# Antibody Fv variants against a Hyphomicrobiales carrier domain-containing protein

Target, carrier domain-containing protein: MGDLNADEAVLVKRLVEIIATEGLVHPQRLDPGASLEADLGLSLDDLTLIGNAVEREFDCDMVPDDEMEACRSVRQLVDLIVGRIAAKSASEPSQGGGFGKPPG

Starting Fv, numbered sequentially along each chain: VH: QVQLQQSGPRLVRPSQTLSLTCAISGDSISSSYVDWSWIRQSPSRGLEWLGRTFYSSRWFNEYAVSVKSRITVNPDTSRNQFTLQLNSVTPEDTALYYCARFLPDGGAEAFDYWGQGTLVTVSS VL: QSALTQPASVSGSPGQSITISCTGTSSDIGGYNSVTWYQQHPDKAPKVLLYYVSNRASGVSSRFSGSKSGNTASLTISGLQAEDQADYHCSSADGFGAWVFGGGTKLTVL

Co-folded model of the target and the binder:
């Protein structure tokens, strides 16, 4: 299930760290309601760097630029990225010992 | 204009499942950057967020801890609606139930459109 | 019991100012700036007034203002009018996708 409870809390924490690192923003300022541009000063270039870092770390499909640009708040950005990571996981074989487990 | 129209039974017996439907017009349930929630209101507890569903490459849910073990929120894209199912109800689940859209448009971070409300009584 | 604490009622006279408090913990009000206030008239659904502590929703009078200190958010209504008589609810993020609400405050304009 795509539940954002305990197991996905670790993922959200890691995404906040990536956003802070690539956007040069203190993690304390990454409130879910914070505006990416108005409150945090994140440019479209910063969003591209964040997207690239997510793709590298999670080996997931590219987040389209137009979807990244449409995000206005940290919450929207986190929800978008969680979706892309979860979509990658859903499309991969789930068996650890049987079928088609590729190495990372 | 976005409108949320609720339907469902108003009387439910203890231990049964409360089921409500929220039909959406003027927006798509699959719309990016919004989520769809159920919220209830009672005199003793005020407003209480119950859970959400949203689409981001696939469907996700998130539920309030207090009801997590009993709740399911399901989207229905073909009918442009979403449902609440709350299992094993007790009289403490008696409340006015709302569906609502959460839209941070303009940075609002708020529930901007609400259904008309459905008063559900849980009683023998 | 609601997760956020509001006074059950407040009252004021036309033209005066009143403040409604909303107190939580470090896991909600104290930890997030995603704090929203709603106005609810009888038999109506809530309507957003303020979001992100102090930002007014579109069309909301500048008589409504908000602030936050520590674990307490405040809604202030200045120049009180009869139409302001309503229930007022606060809410806070409790995580990146979850919300908690206050118990609500009934404002009476005398």
């Amino acid at each position: 299930m795509g539940d954002l409870n305990a197991d996905e809390a670790v993922l959200v924490k890691r995404l906040v760290e990536i956003i802070a690192t690539e956007g040069l923003v203190h993690p304390q300022r990454l409130d879910p309601g914070a505006s990416l541009e108005a409150d945090l000063g994140l440019s479209l270039d910063d969003l591209t760097l964040i997207g690239n870092a997510v793709e590298r770390e999670f080996d997931c499909d590219m987040v389209p630029d137009d979807e990244m640009e449409a995000c206005r708040s940290v919450r929207q950005l986190v929800d978008l990225i969680v979706g892309r990571i979860a979509a990658k996981s859903a499309s991969e074989p789930s068996q650890g010992g049987g079928f088609g487990k590729p190495p990372g | 204009q976005v409108q949320l129209q609720q339907s469902g039974p108003r009387l439910v017996r203890p231990s049964q499942t409360l089921s409500l439907t929220c039909a959406i017009s003027g927006d798509s349930i699959s719309s990016s950057y919004v989520d769809w929630s159920w919220i209830r209101q009672s005199p003793s507890r005020g407003l209480e967020w119950l859970g959400r569903t949203f689409y981001s490459s696939r469907w996700f849910n998130e539920y309030a801890v207090s009801v997590k073990s009993r709740i399911t929120v399901n989207p229905d894209t073909s009918r442009n609606q979403f449902t609440l199912q709350l299992n094993s109800v007790t009289p403490e689940d008696t409340a006015l139930y709302y569906c609502a859209r959460f839209l941070p448009d303009g940075g609002a971070e708020a529930f901007d459109y609400w259904g008309q409300g459905t008063l559900v009584t849980v009683s023998s | 019991q609601s997760a956020l604490t509001q006074p059950a009622s407040v009252s004021g006279s036309p033209g005066q100012s009143i403040t409604i408090s909303c107190t939580g913990t470090s896991s909600d009000i104290g930890g997030y700036n995603s704090v929203t206030w709603y106005q609810q008239h009888p038999d109506k659904a809530p309507k957003v007034l303020l979001y992100y502590v102090s930002n007014r929703a579109s069309g909301v009078s500048s008589r409504f203002s908000g602030s936050k200190s520590g674990n307490t958010a405040s809604l202030t209504i200045s120049g009180l009018q009869a139409e302001d008589q309503a229930d007022y609810h606060c809410s806070s993020a409790d995580g990146f996708g979850a919300w908690v609400f206050g118990g609500g405050t009934k404002l009476t304009v005398l």

All structures and binding outcomes here come from computation, not experiment.

## Candidate 1

Changing light-chain tyrosine 52 to arginine is predicted to destabilize the complex. In CDR-L2, the tyrosine lies against target loop residues Asp31, Gly33 and Ala34. The variant cannot be placed reliably, so the cause is unclear.

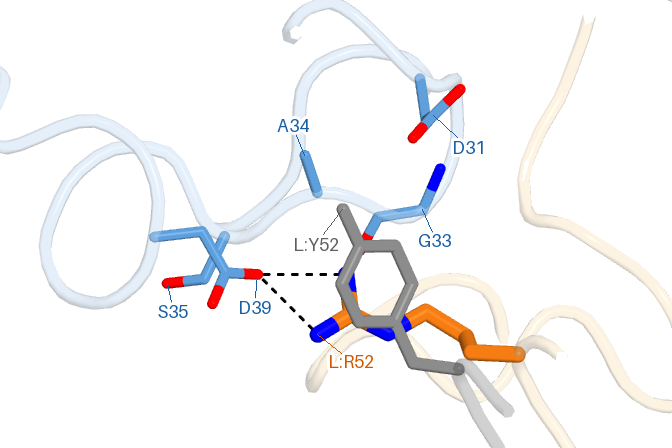
Light-chain tyrosine 52 (gray) to arginine (orange), with target Asp31, Gly33 and Ala34 (blue). Each close-up shows one of several predicted models, with close polar atoms joined by dashes; the text follows the consensus of the predictions, so the two can differ.

## Candidate 2

With heavy-chain phenylalanine 60 to glutamine, predicted binding is improved, giving a new running best. This CDR-H2 position trades packing against target Gly2, Val82, Gly83 and Ala86 for a hydrogen bond to the target Asp79 backbone, while heavy-chain Ser56 loses its own bond there. An amide may suit this helix surface better than a bulky ring.

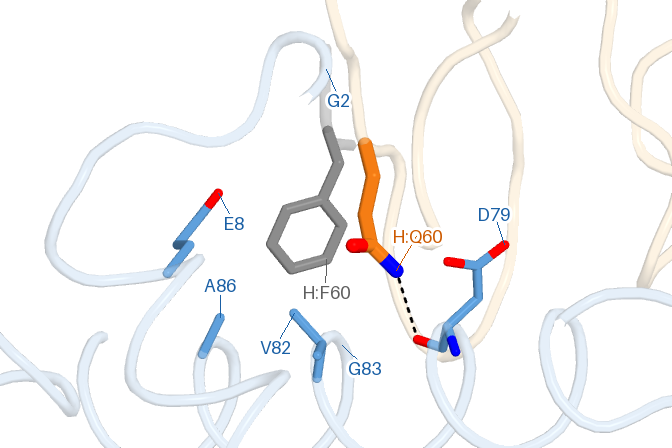
Heavy-chain phenylalanine 60 to glutamine, with target Asp79, Val82 and Gly83.

## Candidate 3

Heavy-chain proline 104 to aspartate sharply reduces predicted binding. This CDR-H3 proline has no consistent target contact in the running best, and the variant's placement is uncertain, so contacts do not explain the loss.

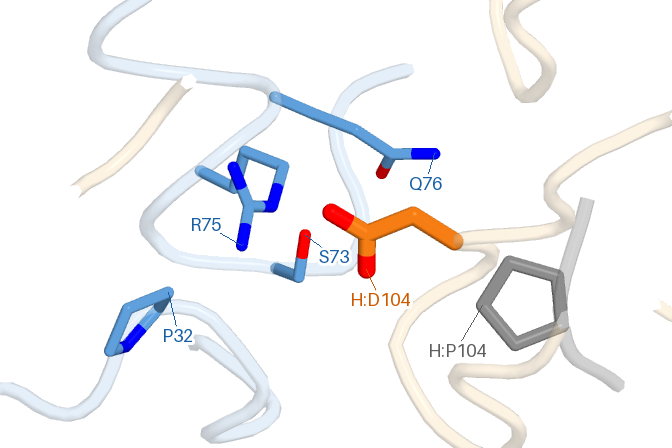
Heavy-chain proline 104 to aspartate, overlaid on the earlier pose, with target Ser73, Arg75 and Gln76.

## Candidate 4

Changing heavy-chain arginine 58 to threonine is predicted to destabilize the complex greatly. The CDR-H2 arginine rests against target Gly83 and Ala86. A short, branched side chain may fit poorly here, although no dependable model of the variant confirms this.

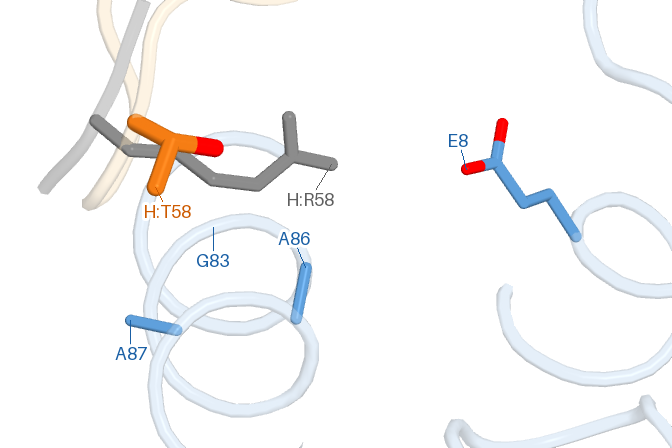
Heavy-chain arginine 58 to threonine, overlaid on the earlier pose, with target Gly83 and Ala86.

## Candidate 5

Light-chain glycine 97 to threonine is predicted to stabilize the complex and joins the running best. Both residues merely graze the target from CDR-L3, but the binding pose shifts. Heavy-chain Ser57 gains a hydrogen bond to target Glu67, and heavy-chain Gln60 one to the target Gly83 backbone, while heavy-chain Tyr33 loses contacts. The benefit probably comes from this repositioning.

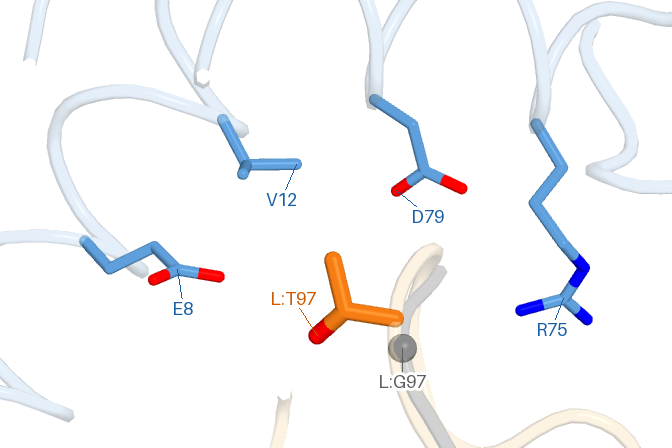
Light-chain glycine 97 to threonine, with target Glu8, Val12, Arg75 and Asp79.

## Candidate 6

Predicted binding is greatly reduced by heavy-chain arginine 52 to serine. The CDR-H2 arginine forms a salt bridge with target Asp79, whereas serine makes no lasting contact. That bridge apparently outweighs any repulsion from nearby target Arg75.

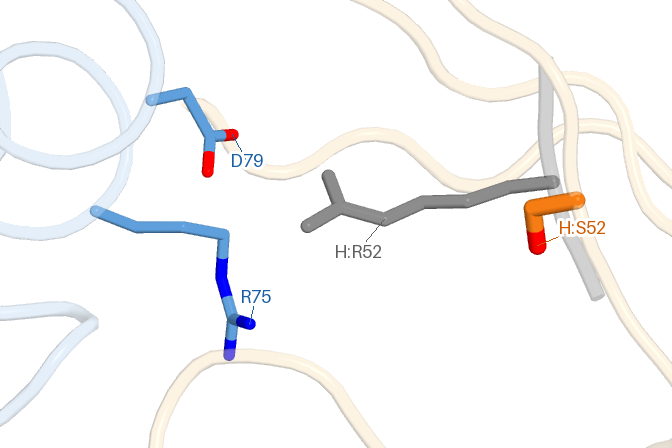
Heavy-chain arginine 52 to serine, with target Arg75 and Asp79.

## Candidate 7

Heavy-chain glutamate 109 to glutamine is predicted to destabilize the complex strongly. This CDR-H3 residue still touches target Gly33 but loses its salt bridge to target Arg75. Because the two side chains are similar in size, charge is the likely requirement.

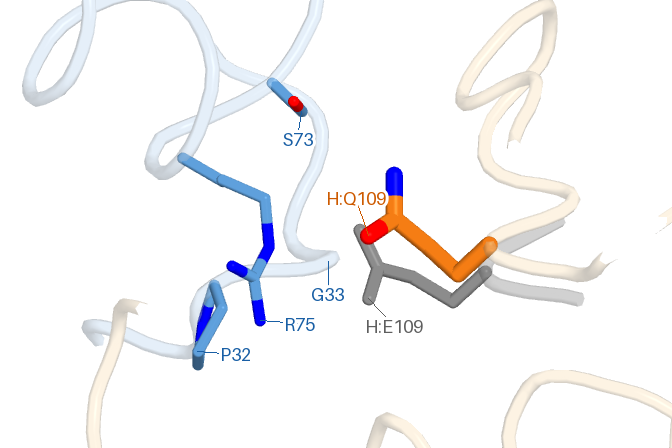
Heavy-chain glutamate 109 to glutamine, with target Gly33 and Arg75.

## Candidate 8

With light-chain phenylalanine 96 to valine, predicted binding is much reduced. The CDR-L3 ring occupies a hydrophobic target patch including Val12, Val16, Leu30, Pro32, Val74 and Val78. Valine is probably too small to fill it, though the variant's position is unresolved.

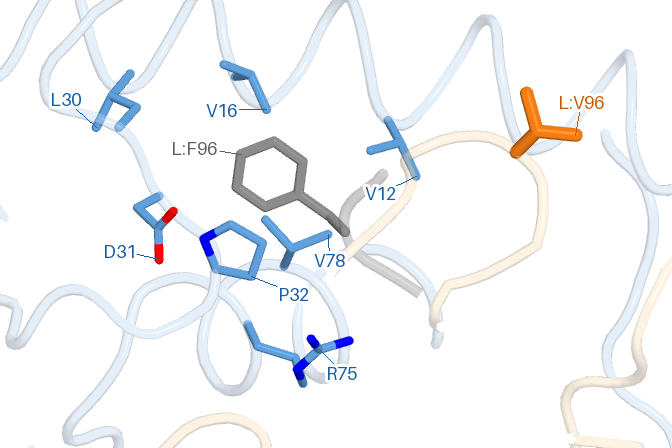
Light-chain phenylalanine 96 to valine, overlaid on the earlier pose, with target Val12, Val16 and Val78.

## Candidate 9

Changing light-chain threonine 97 to tyrosine reduces predicted binding. Tyrosine packs against target Val12, which threonine only brushes, but the pose moves and heavy-chain Ser57 loses its hydrogen bond to target Glu67. The larger ring seems to disturb the arrangement that threonine supports.

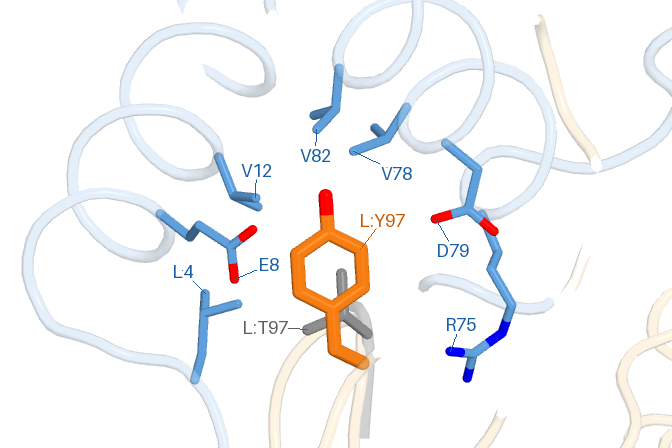
Light-chain threonine 97 to tyrosine, with target Glu8, Val12 and Arg75.

## Candidate 10

Light-chain tyrosine 52 to lysine leaves predicted binding essentially unchanged, and the running best keeps tyrosine. Lysine gives up packing with target Asp31 but still touches target Gly33 and hydrogen-bonds to its backbone, plausibly an even exchange.

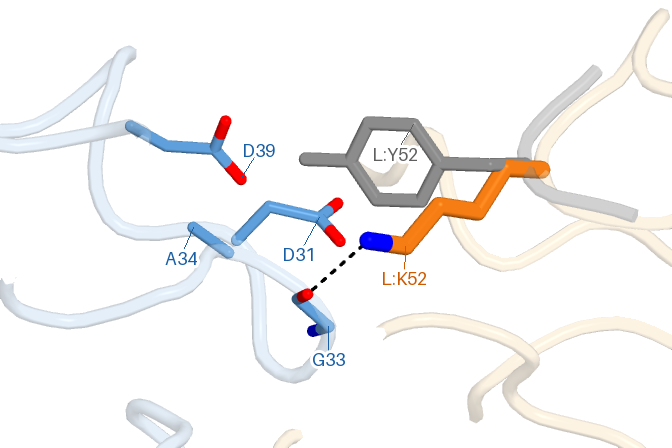
Light-chain tyrosine 52 to lysine, with target Asp31 and Gly33.

## Candidate 11

Predicted binding is reduced by light-chain tyrosine 32 to arginine. Either residue contacts target Pro32 from CDR-L1, but an aromatic face may cover proline better. Heavy-chain Val65 and Lys68 also lose contacts with target Asn5, so the cause need not be local.

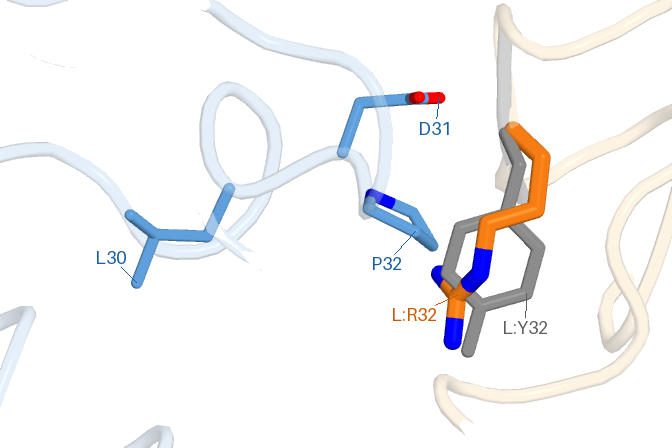
Light-chain tyrosine 32 to arginine, with target Leu30, Asp31 and Pro32.

## Candidate 12

Heavy-chain glutamate 109 to leucine is predicted to destabilize the complex severely. Like glutamine, leucine keeps the contact with target Gly33 but cannot form a salt bridge with target Arg75. The pose shifts and heavy-chain Asp35 pairs with that arginine instead, apparently without making up the loss.

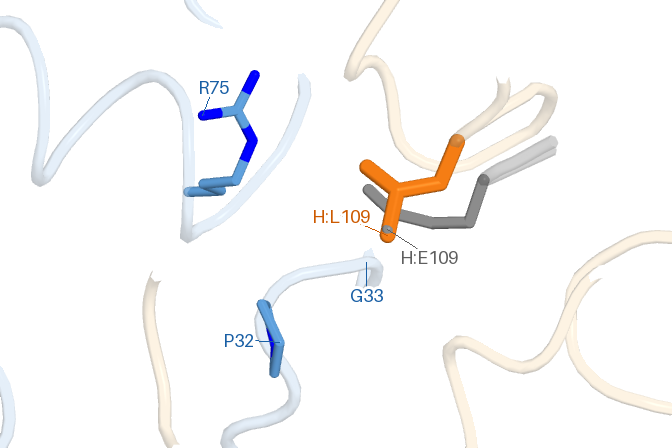
Heavy-chain glutamate 109 to leucine, with target Gly33 and Arg75.

## Candidate 13

With heavy-chain arginine 58 to leucine, predicted binding is about the same, and arginine stays. Leucine only skims target Gly83 and Ala87, losing arginine's hydrogen bond to the Gly83 backbone. Neither that bond nor the charge seems essential. Threonine's earlier penalty may reflect its shape or the earlier pose.

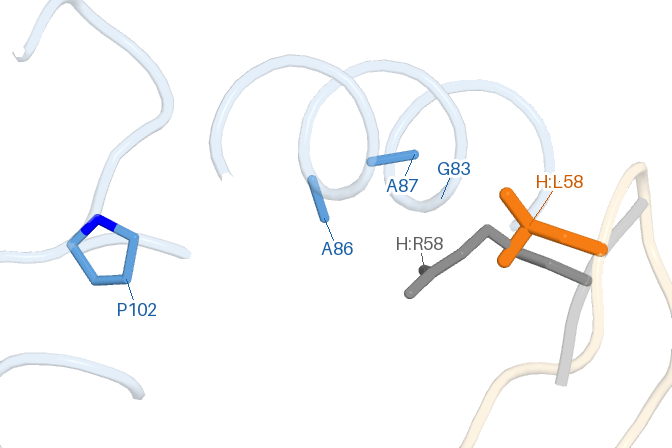
Heavy-chain arginine 58 to leucine, with target Gly83, Ala87 and Pro102.

## Candidate 14

Heavy-chain serine 32 to glycine leaves predicted binding practically unchanged and is not kept. Both residues sit in CDR-H1 at the edge of contact with target Gln76, so the hydroxyl probably contributes little.

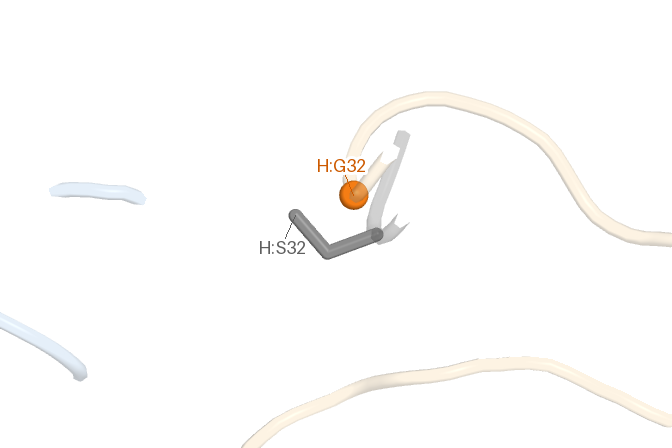
Heavy-chain serine 32 to glycine, with no target residue near enough to draw.

## Candidate 15

Changing light-chain glycine 95 to tryptophan greatly reduces predicted binding. The CDR-L3 glycine lightly touches target Pro32. The variant yields no trustworthy pose, but an indole could crowd neighboring light-chain Phe96 out of its hydrophobic patch.

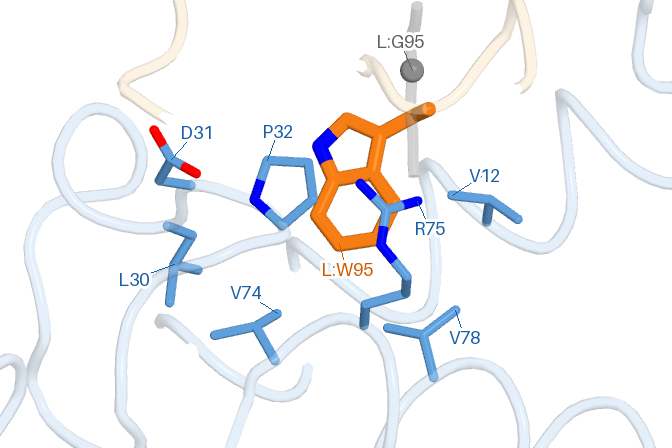
Light-chain glycine 95 to tryptophan, with target Pro32, Val74 and Arg75.

## Candidate 16

Heavy-chain proline 104 to aspartate, made on the current running best, is predicted to stabilize the complex and is kept. Proline here rests against target Gln76. Aspartate retains that contact and adds a backbone hydrogen bond to it, a hydrogen bond to target Ser73 and a salt bridge with target Arg75. This candidate differs from candidate 3 only by light-chain Thr97, which suggests that the shifted pose lets the carboxylate reach these partners.

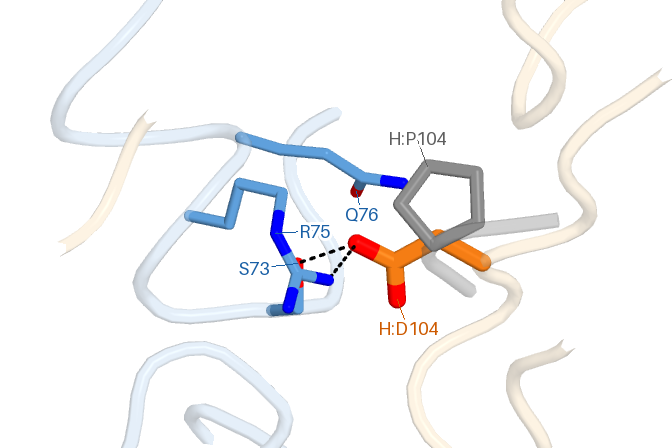
Heavy-chain proline 104 to aspartate, with target Ser73, Arg75 and Gln76.

## Final design and target preferences

Candidate 16 is the overall best: VH: QVQLQQSGPRLVRPSQTLSLTCAISGDSISSSYVDWSWIRQSPSRGLEWLGRTFYSSRWQNEYAVSVKSRITVNPDTSRNQFTLQLNSVTPEDTALYYCARFLDDGGAEAFDYWGQGTLVTVSS VL: QSALTQPASVSGSPGQSITISCTGTSSDIGGYNSVTWYQQHPDKAPKVLLYYVSNRASGVSSRFSGSKSGNTASLTISGLQAEDQADYHCSSADGFTAWVFGGGTKLTVL

It carries heavy-chain Gln60 and Asp104 and light-chain Thr97. Predicted binding is greatly improved over the start, and the interface is confidently modelled.

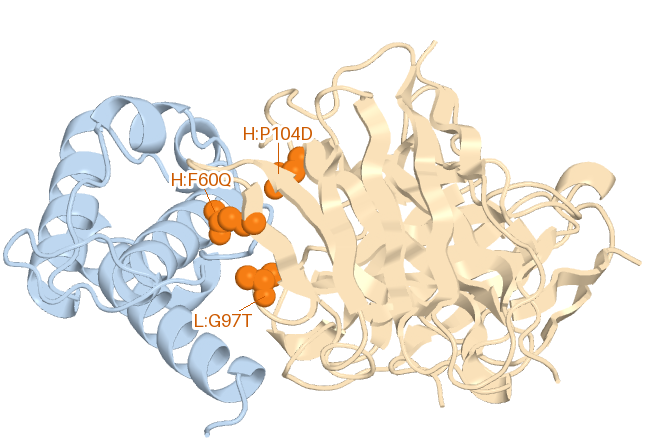
The final complex, with the target pale blue, the binder pale orange and side chains differing from the start as orange spheres.

The predictions favor complementary charges beside a hydrophobic anchor: acidic heavy-chain residues 104 and 109 around target Arg75, heavy-chain Arg52 opposite target Asp79, and light-chain Phe96 in the valine-rich patch. They also favor glutamine at heavy-chain 60, tyrosine at light-chain 32 against target Pro32, and threonine at light-chain 97, on which the benefit of heavy-chain Asp104 appears to depend.

They disfavor neutralizing heavy-chain 52 or 109, shrinking light-chain 96, or flanking it with large aromatics. Light-chain 52 tolerates lysine and heavy-chain 58 leucine, whereas arginine and threonine, respectively, are disfavored in the earlier backgrounds where they are tried.